# Antibody recognition of an AfsR/SARP family regulator

The target was an AfsR/SARP family transcriptional regulator from Micromonosporaceae.

Target sequence: MTVQFRVLGPPEVVRNGRVVPLGGPKQQALLALFLLRPNRFVAAGWLVDALWDARPPASAQTTLRTYVAGLRRAVEPQRSHREPARVLRSHPRGYELRVDADAVDADGVLGG

Starting antibody Fv, numbered sequentially along each chain: VH: EVQLVESGGGLVKPGGSLKLSCAASGFTFSRYYMSWVRQTPEKRLEWVAMIYDDGRYKYYPDSVKGRFTISRDNAKNTLYLQMSSLRSEDTAMYYCARVDEEMTLDYWGQGTLVTVSS VL: DIQMTQSPASQSASLGESVTITCLASQTVDDAVAWYQQKPGKSPQLLIYAASHLYDGVPSRFSGSGSGTKFSFKISSLQAEDFVSYYCQQDLTAPFTFGGGTKLEIK

In silico complex, binder last:
């Protein structure tokens, strides 16, 4: 039920008091990119350029979809198959990570 | 079983107004985005509107922007399309469709016919 | 707006043959293309999403491919029920435009 984002050190998803694995460095980088612009539109093209230093492989869009799907499972594991996500929402050409004010680590520097 | 049942179509004169409804069942309506798509007499498919699950984001093509309004009542499991300033080119079969997380239209209703004619 | 140019507009084929239908996007749509089937008198039904992924329950004789601007939809070993209409759609950005359709007819 409760999902929080820890931003002290590498970004983490914490669900019901437990850290949820995100996979390798690119999946962790994806979370960090969304947390730079919480509650705002983030273009898929920008994410691709940032994840691959403006040199994306031919499979970059498909890989981004896979990473987004993984992050969605971490933040909303209860979501039914094909249900649109409520936390990591799709928009035309991009995404938006919804972060409630109380969903950020209270010990984090962000509040300061 | 997912079901979408459109209603409210009919004959209307140019400049007139009409409100379409779509009754949804067999899924958690409040969790899905919804869309209207129309099919012209020439069998062309045209996307008309999309609304997010909580109703906060709505999208329209320029051809209907300012004339059509998509809305939803999650308590009644009903999607709406308010049409005004209707033109002859708005004549079409209007389908209600469910939008999945891939932004694709995975279930469609049977449609309701709107005819705009003098 | 992104135009989706679908070809051919109609195609004749025999049972057991294979056919390929093409959609060309006027701008890149990445892999954001869906393919729909429409039987006469019925609403469209989703077959393929994200250019190449079969929707749940769709027979494996249907397939899709492509990225960027050029997309192909193929039916292998045509069955009698396949001689209906097919549409592509880009779902990358609004307006979410459709191709003009392809009517598949039995010889």
């Amino acid at each position: 039920m409760t999902v929080q984002f820890r931003v002290l050190g590498p970004p983490e998803v914490v669900r019901n008091g437990r850290v949820v694995p995100l996979g390798g460095p690119k999946q962790q980088a994806l979370l960090a990119l969304f947390l730079l612009r919480p509650n705002r539109f983030v273009a898929a093209g920008w994410l691709v350029d940032a994840l691959w230093d403006a040199r994306p492989p031919a499979s970059a869009q498909t890989t981004l979809r896979t990473y987004v799907a993984g992050l969605r499972r971490a933040v909303e594991p209860q979501r039914s198959h094909r249900e649109p996500a409520r936390v990591l929402r799709s928009h035309p050409r991009g995404y938006e990570l919804r972060v409630d004010a109380d969903a950020v680590d209270a010990d984090g520097v962000l509040g300061g | 079983e997912v079901q979408l049942v459109e209603s409210g179509g009919g004959l209307v004169k140019p400049g007139g107004s009409l409100k379409l409804s779509c009754a949804a069942s067999g899924f958690t309506f409040s969790r899905y985005y919804m869309s209207w798509v129309r099919q012209t007499p020439e069998k062309r498919l045209e996307w008309v509107a999309m609304i997010y699950d909580d109703g906060r984001y709505k999208y329209y093509p320029d051809s209907v922007k300012g004339r059509f309004t998509i809305s939803r009542d999650n308590a009644k499991n009903t999607l709406y399309l308010q049409m005004s300033s209707l033109r002859s080119e708005d004549t079409a079969m209007y389908y209600c469709a469910r939008v999945d997380e891939e932004m694709t239209l995975d279930y469609w209703g049977q449609g309701t016919l709107v005819t705009v004619s003098s | 707006d992104i135009q989706m140019t679908q070809s051919p507009a109609s195609q004749s084929a025999s049972l057991g043959e294979s056919v390929t239908i093409t959609c060309l996007a006027s701008q890149t749509v990445d892999d954001a293309v869906a393919w729909y089937q429409q039987k006469p008198g019925k609403s469209p039904q989703l077959l393929i999403y994200a250019a190449s992924h079969l929707y749940d329950g769709v027979p494996s004789r249907f397939s899709g491919s492509g990225s960027g601007t050029k997309f192909s939809f193929k039916i292998s070993s045509l069955q009698a029920e396949d001689f209906v209409s097919y549409y592509c759609q880009q779902d990358l950005t609004a307006p979410f435009t459709f191709g003009g359709g392809t009517k598949l007819e039995i010889k």

All structures and binding effects were predictions from computer-modelled interfaces, not measurements.

## The third loops and their neighbours

The first candidate carried light T93S, in CDR-L3, where threonine lay against target R93. It ranked level with the starting design, which remained the incumbent. Serine kept the contact and added a hydrogen bond to R93, without evident benefit.

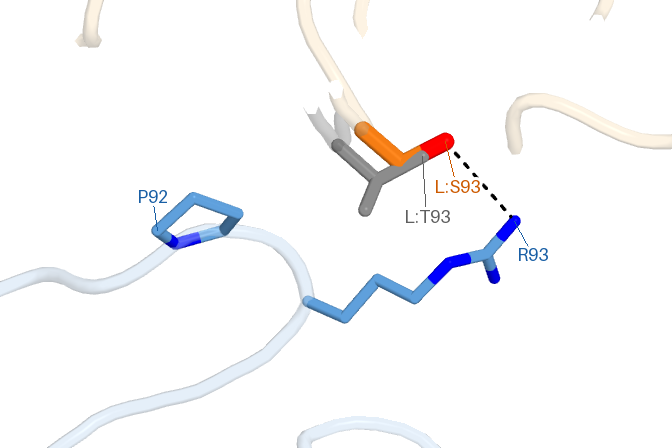
Light T93S beside target P92 and R93, with the old side chain gray, the new one orange and the target blue. Only one of the repeated predictions is pictured each time, with dashes for its possible hydrogen bonds; a bond that most other predictions lack is treated as absent in the text.

Heavy E102D shortened a CDR-H3 acid that formed a salt bridge with target R65. The modelled interface improved, and this candidate became the incumbent. Aspartate bridged both R65 and R82, suggesting that the shorter side chain placed its charge better between the two arginines.

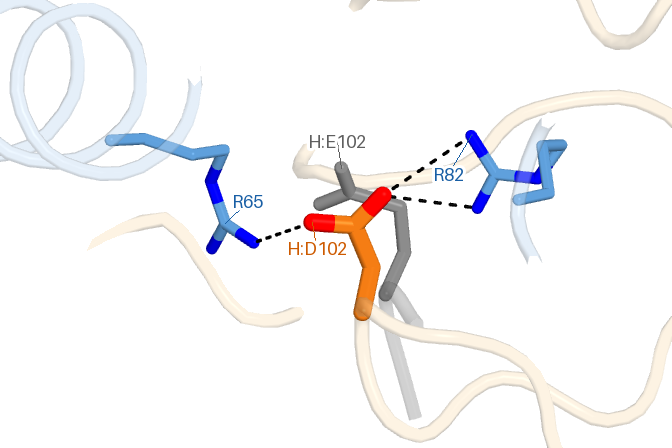
Heavy E102D with target R65 and R82.

Heavy D54Y+D100H and light D30S replaced three aspartates: the heavy pair formed salt bridges with target R89 and R82, respectively, while light D30 touched target Q61. The candidate ranked far worse and was dropped. It could not be placed reliably on the target; removing acids opposite an arginine-rich surface was a plausible cause.

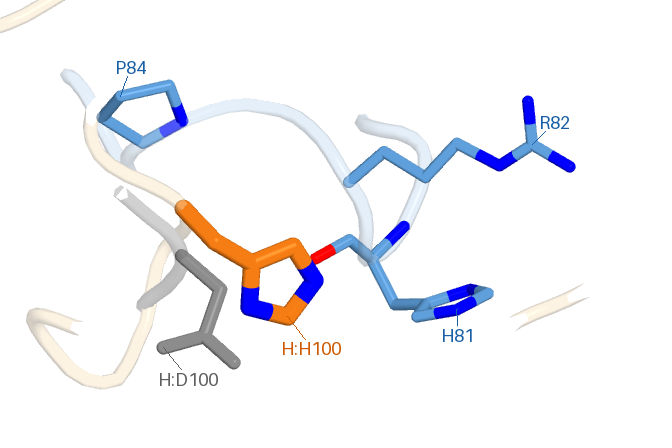
Heavy D100H with target H81, R82 and P84.

Next came heavy Y59K with light D31L+A50T. Heavy Y59 touched target P92, while light D31 paired with target R65 and light A50 rested against it. Predicted binding weakened, so the incumbent stayed. Lysine and threonine preserved the packing, but leucine met target T62 instead of R65. Losing a polar group there may have hurt, although no mutation was isolated.

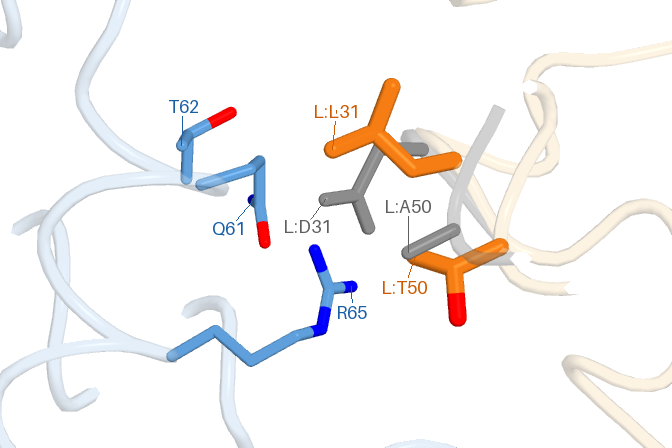
Light D31L+A50T with target Q61, T62 and R65.

Heavy E101I was combined with light T93D. The glutamate formed salt bridges with target R72 and R79 and backbone hydrogen bonds with R82 and S90; the threonine touched target R93. This candidate ranked better, and both mutations were kept. Isoleucine retained the backbone bond to R82 and nestled against R72, R82, P84 and A85, while aspartate gained a salt bridge to R93. Nonpolar packing, the new charge pair or both could explain the gain.

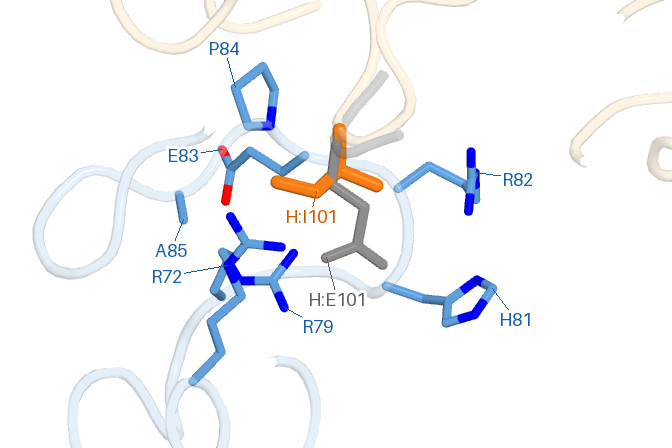
Heavy E101I among target R72, R79, R82, P84 and A85.

## CDR-H2 and the surrounding contacts

Heavy R56S removed a positive charge close to target R98. The ranking hardly moved, and the mutation was set aside. Serine hydrogen-bonded to target R89, but heavy D53 lost its salt bridge to that residue and heavy Y57 its bond to target E96, so gains and losses may have cancelled.

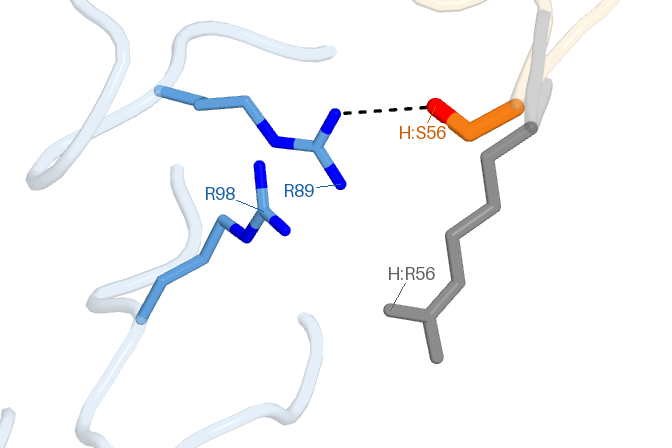
Heavy R56S with target R89 and R98.

Another candidate joined heavy R31Y to light Q27E+D93Y. Heavy R31 paired with target E83, though near the like-charged R86, and both light residues engaged target R93. The modelled interface deteriorated sharply, and the incumbent stood. No dependable binding geometry emerged, but replacing two salt-bridging residues with tyrosines may have contributed.

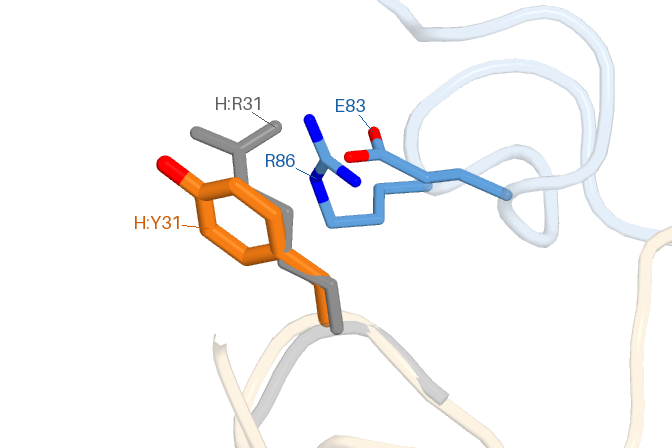
Heavy R31Y with target E83 and R86.

Heavy Y59E replaced a tyrosine that hydrogen-bonded to target H91 and leaned on P92. Predicted binding was about the same, and tyrosine was retained. Glutamate found no lasting partner, while new contacts appeared in CDR-H1, suggesting that the interface could compensate for this ring.

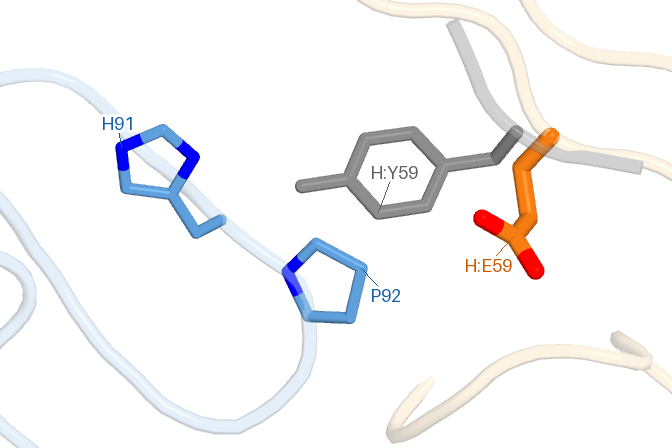
Heavy Y59E with target H91 and P92.

Heavy D53L+Y59R came with light L92N. Heavy D53 bridged target R86 and R89, heavy Y59 met target H91 and P92, and light L92 held target R93 through packing and a backbone hydrogen bond. Predicted to bind far more weakly, the candidate was discarded. Its position on the target was uncertain, leaving the loss of an acid between two arginines as one possible reason.

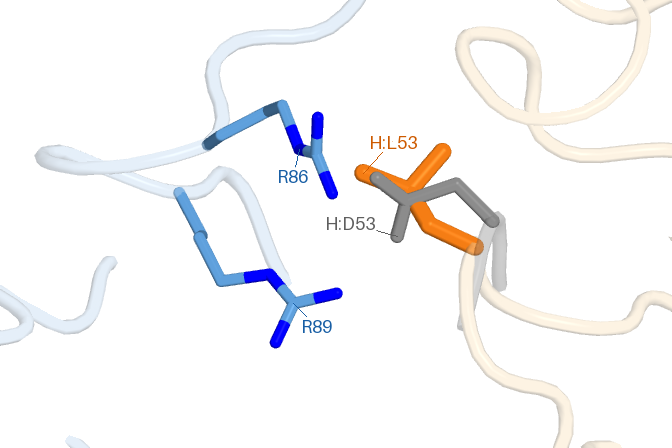
Heavy D53L with target R86 and R89, the variant superimposed on the earlier design's pose.

Heavy Y52F and light Y49P altered two tyrosines. The first touched target H91 and hydrogen-bonded to it and to the S90 backbone; the second, in the framework, lay against target R82. The pair ranked worse and was not kept. Phenylalanine contacted R89 and H91 but lacked the hydroxyl for those bonds, and proline made no stable contact. Either loss could have mattered.

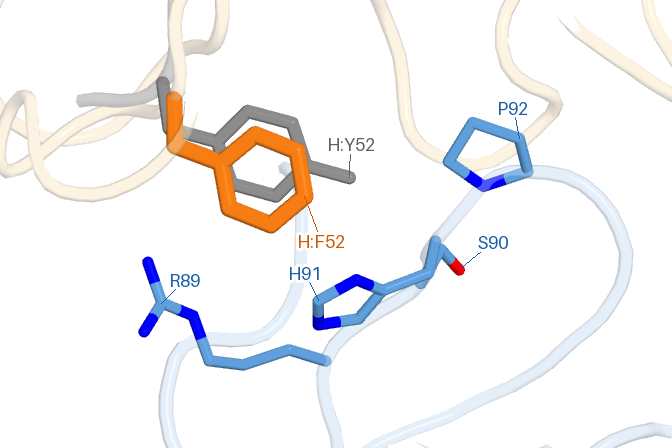
Heavy Y52F with target R89, S90, H91 and P92.

## Packing around target P84, P92 and R93

Heavy Y59K+I101V and light D31N changed the tyrosine at target H91 and P92, the isoleucine against target R72, R82, P84 and A85, and the aspartate paired with target R65. The candidate ranked alongside the incumbent without replacing it. Lysine still touched P92, and asparagine hydrogen-bonded to R65. Valine lost R72 and A85 but gained a backbone bond to target S90, perhaps offsetting its smaller size.

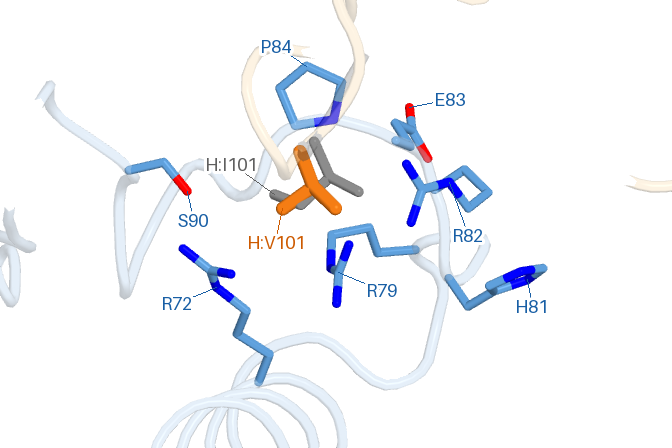
Heavy I101V with target R72, R82, P84 and S90.

Light Q27W+L92W+D93Q changed three partners of target R93, which supplied a hydrogen bond, packing with a backbone bond, and a salt bridge, respectively. The modelled interface deteriorated, and none was adopted. Light W92 preserved its contacts, but W27 disengaged and Q93 offered a hydrogen bond in place of the salt bridge. Reduced polar attraction to R93 was a likely contributor.

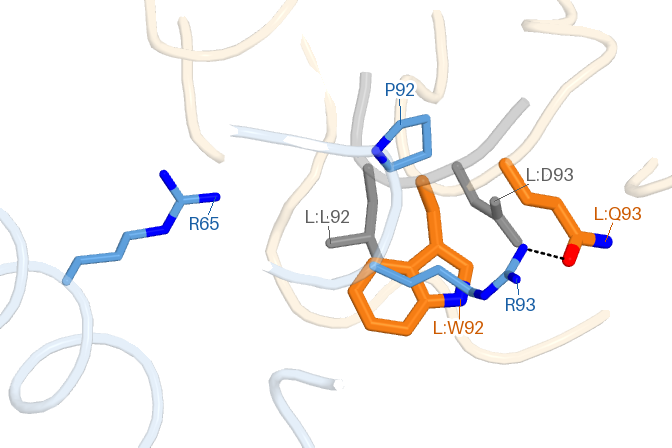
Light L92W+D93Q with target R65, P92 and R93.

Heavy Y33L and light Y49I+F96M replaced rings resting on target P84, R82 and P92, respectively. This candidate was predicted to bind more weakly and was dropped. Leucine and methionine kept their partners, whereas isoleucine only grazed R82. Broad aromatic faces may have fitted these surfaces better.

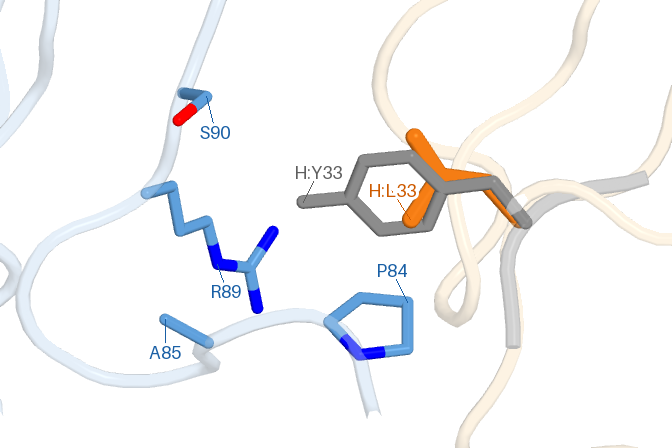
Heavy Y33L with target P84, A85, R89 and S90.

In heavy Y32W+Y33W+M103F, the original tyrosines both touched target P84, the first also met E83, and the methionine lay against target S90 and H91. The candidate ranked better and became the incumbent. Each new ring extended its reach: heavy W32 to target R82, W33 to target S90, and F103 to target P92, which light F96 no longer touched. Wider packing probably helped, though the individual contributions were unresolved.

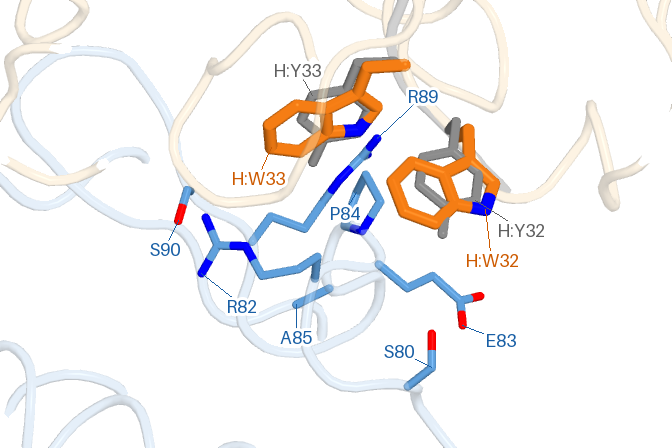
Heavy Y32W+Y33W with target R82, E83, P84 and S90.

## CDR-L1 and CDR-L3

Heavy R56S returned, now with light D31E+A94T. The arginine sat near target R98, the aspartate paired with target R65, and the alanine brushed target P92. Predicted binding tightened, and all three were carried forward. Serine hydrogen-bonded to target R89, glutamate exchanged the R65 salt bridge for a hydrogen bond to target T62, and threonine remained marginal. Since R56S alone had been neutral earlier, the light mutations or the changed context may have mattered; the contacts did not settle which.

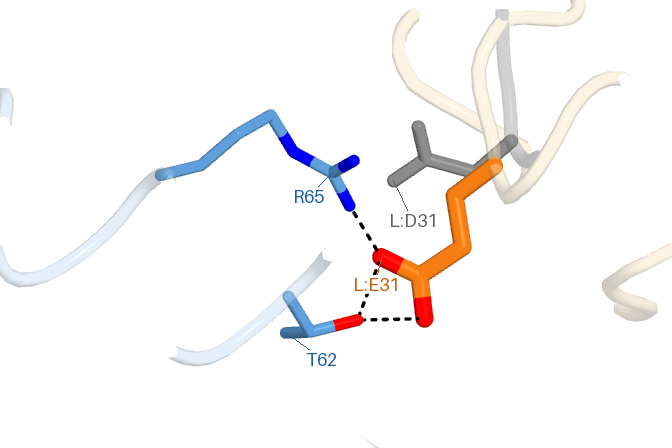
Light D31E with target T62 and R65.

Light L92F put a ring where leucine lay against target R93. The ranking was essentially unchanged, so leucine stayed. Phenylalanine touched the same arginine, while light Q27 lost its hydrogen bond to it; extra bulk apparently offered no net advantage.

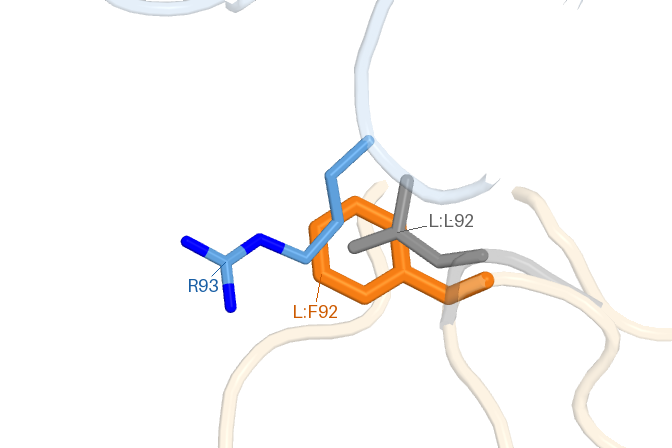
Light L92F with target R93.

## The whole interface

The best design carried heavy Y32W+Y33W+R56S+E101I+E102D+M103F and light D31E+T93D+A94T. It ranked far better than the starting design, and its interface was modelled with confidence.

Final sequences: VH: EVQLVESGGGLVKPGGSLKLSCAASGFTFSRWWMSWVRQTPEKRLEWVAMIYDDGSYKYYPDSVKGRFTISRDNAKNTLYLQMSSLRSEDTAMYYCARVDIDFTLDYWGQGTLVTVSS VL: DIQMTQSPASQSASLGESVTITCLASQTVDEAVAWYQQKPGKSPQLLIYAASHLYDGVPSRFSGSGSGTKFSFKISSLQAEDFVSYYCQQDLDTPFTFGGGTKLEIK

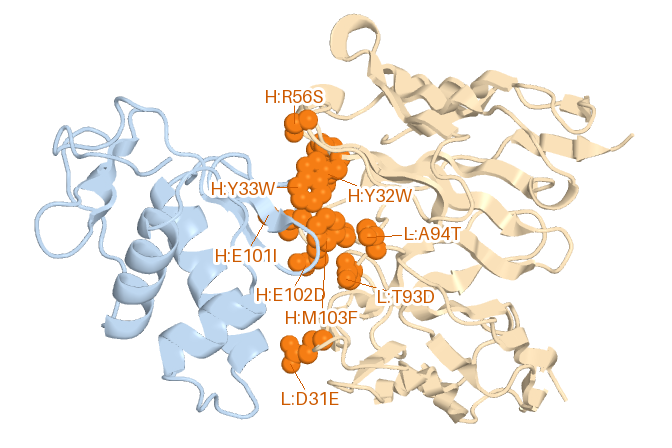
The final complex, with the target pale blue, the binder pale orange and the mutated side chains as orange spheres.

The predictions favored acids facing the target's arginines: aspartates at heavy 53 and 54 for R86 and R89, at heavy 100 and 102 for R82, and at light 93 for R93. They also favored broad packing across target R82 to A85 and S90 to P92, supplied by tryptophans at heavy 32 and 33, phenylalanine at heavy 103 and a branched nonpolar residue at heavy 101. A hydrogen-bonding tyrosine appeared to suit heavy 52, and a polar side chain light 31, whereas heavy 59 and light 92 tolerated some variation.

The changes to avoid, inferred from combined mutations, were removing the aspartates at heavy 53, 54 and 100 or light 93, stripping the hydroxyl from heavy 52, and giving up the rings at heavy 33 and light 49.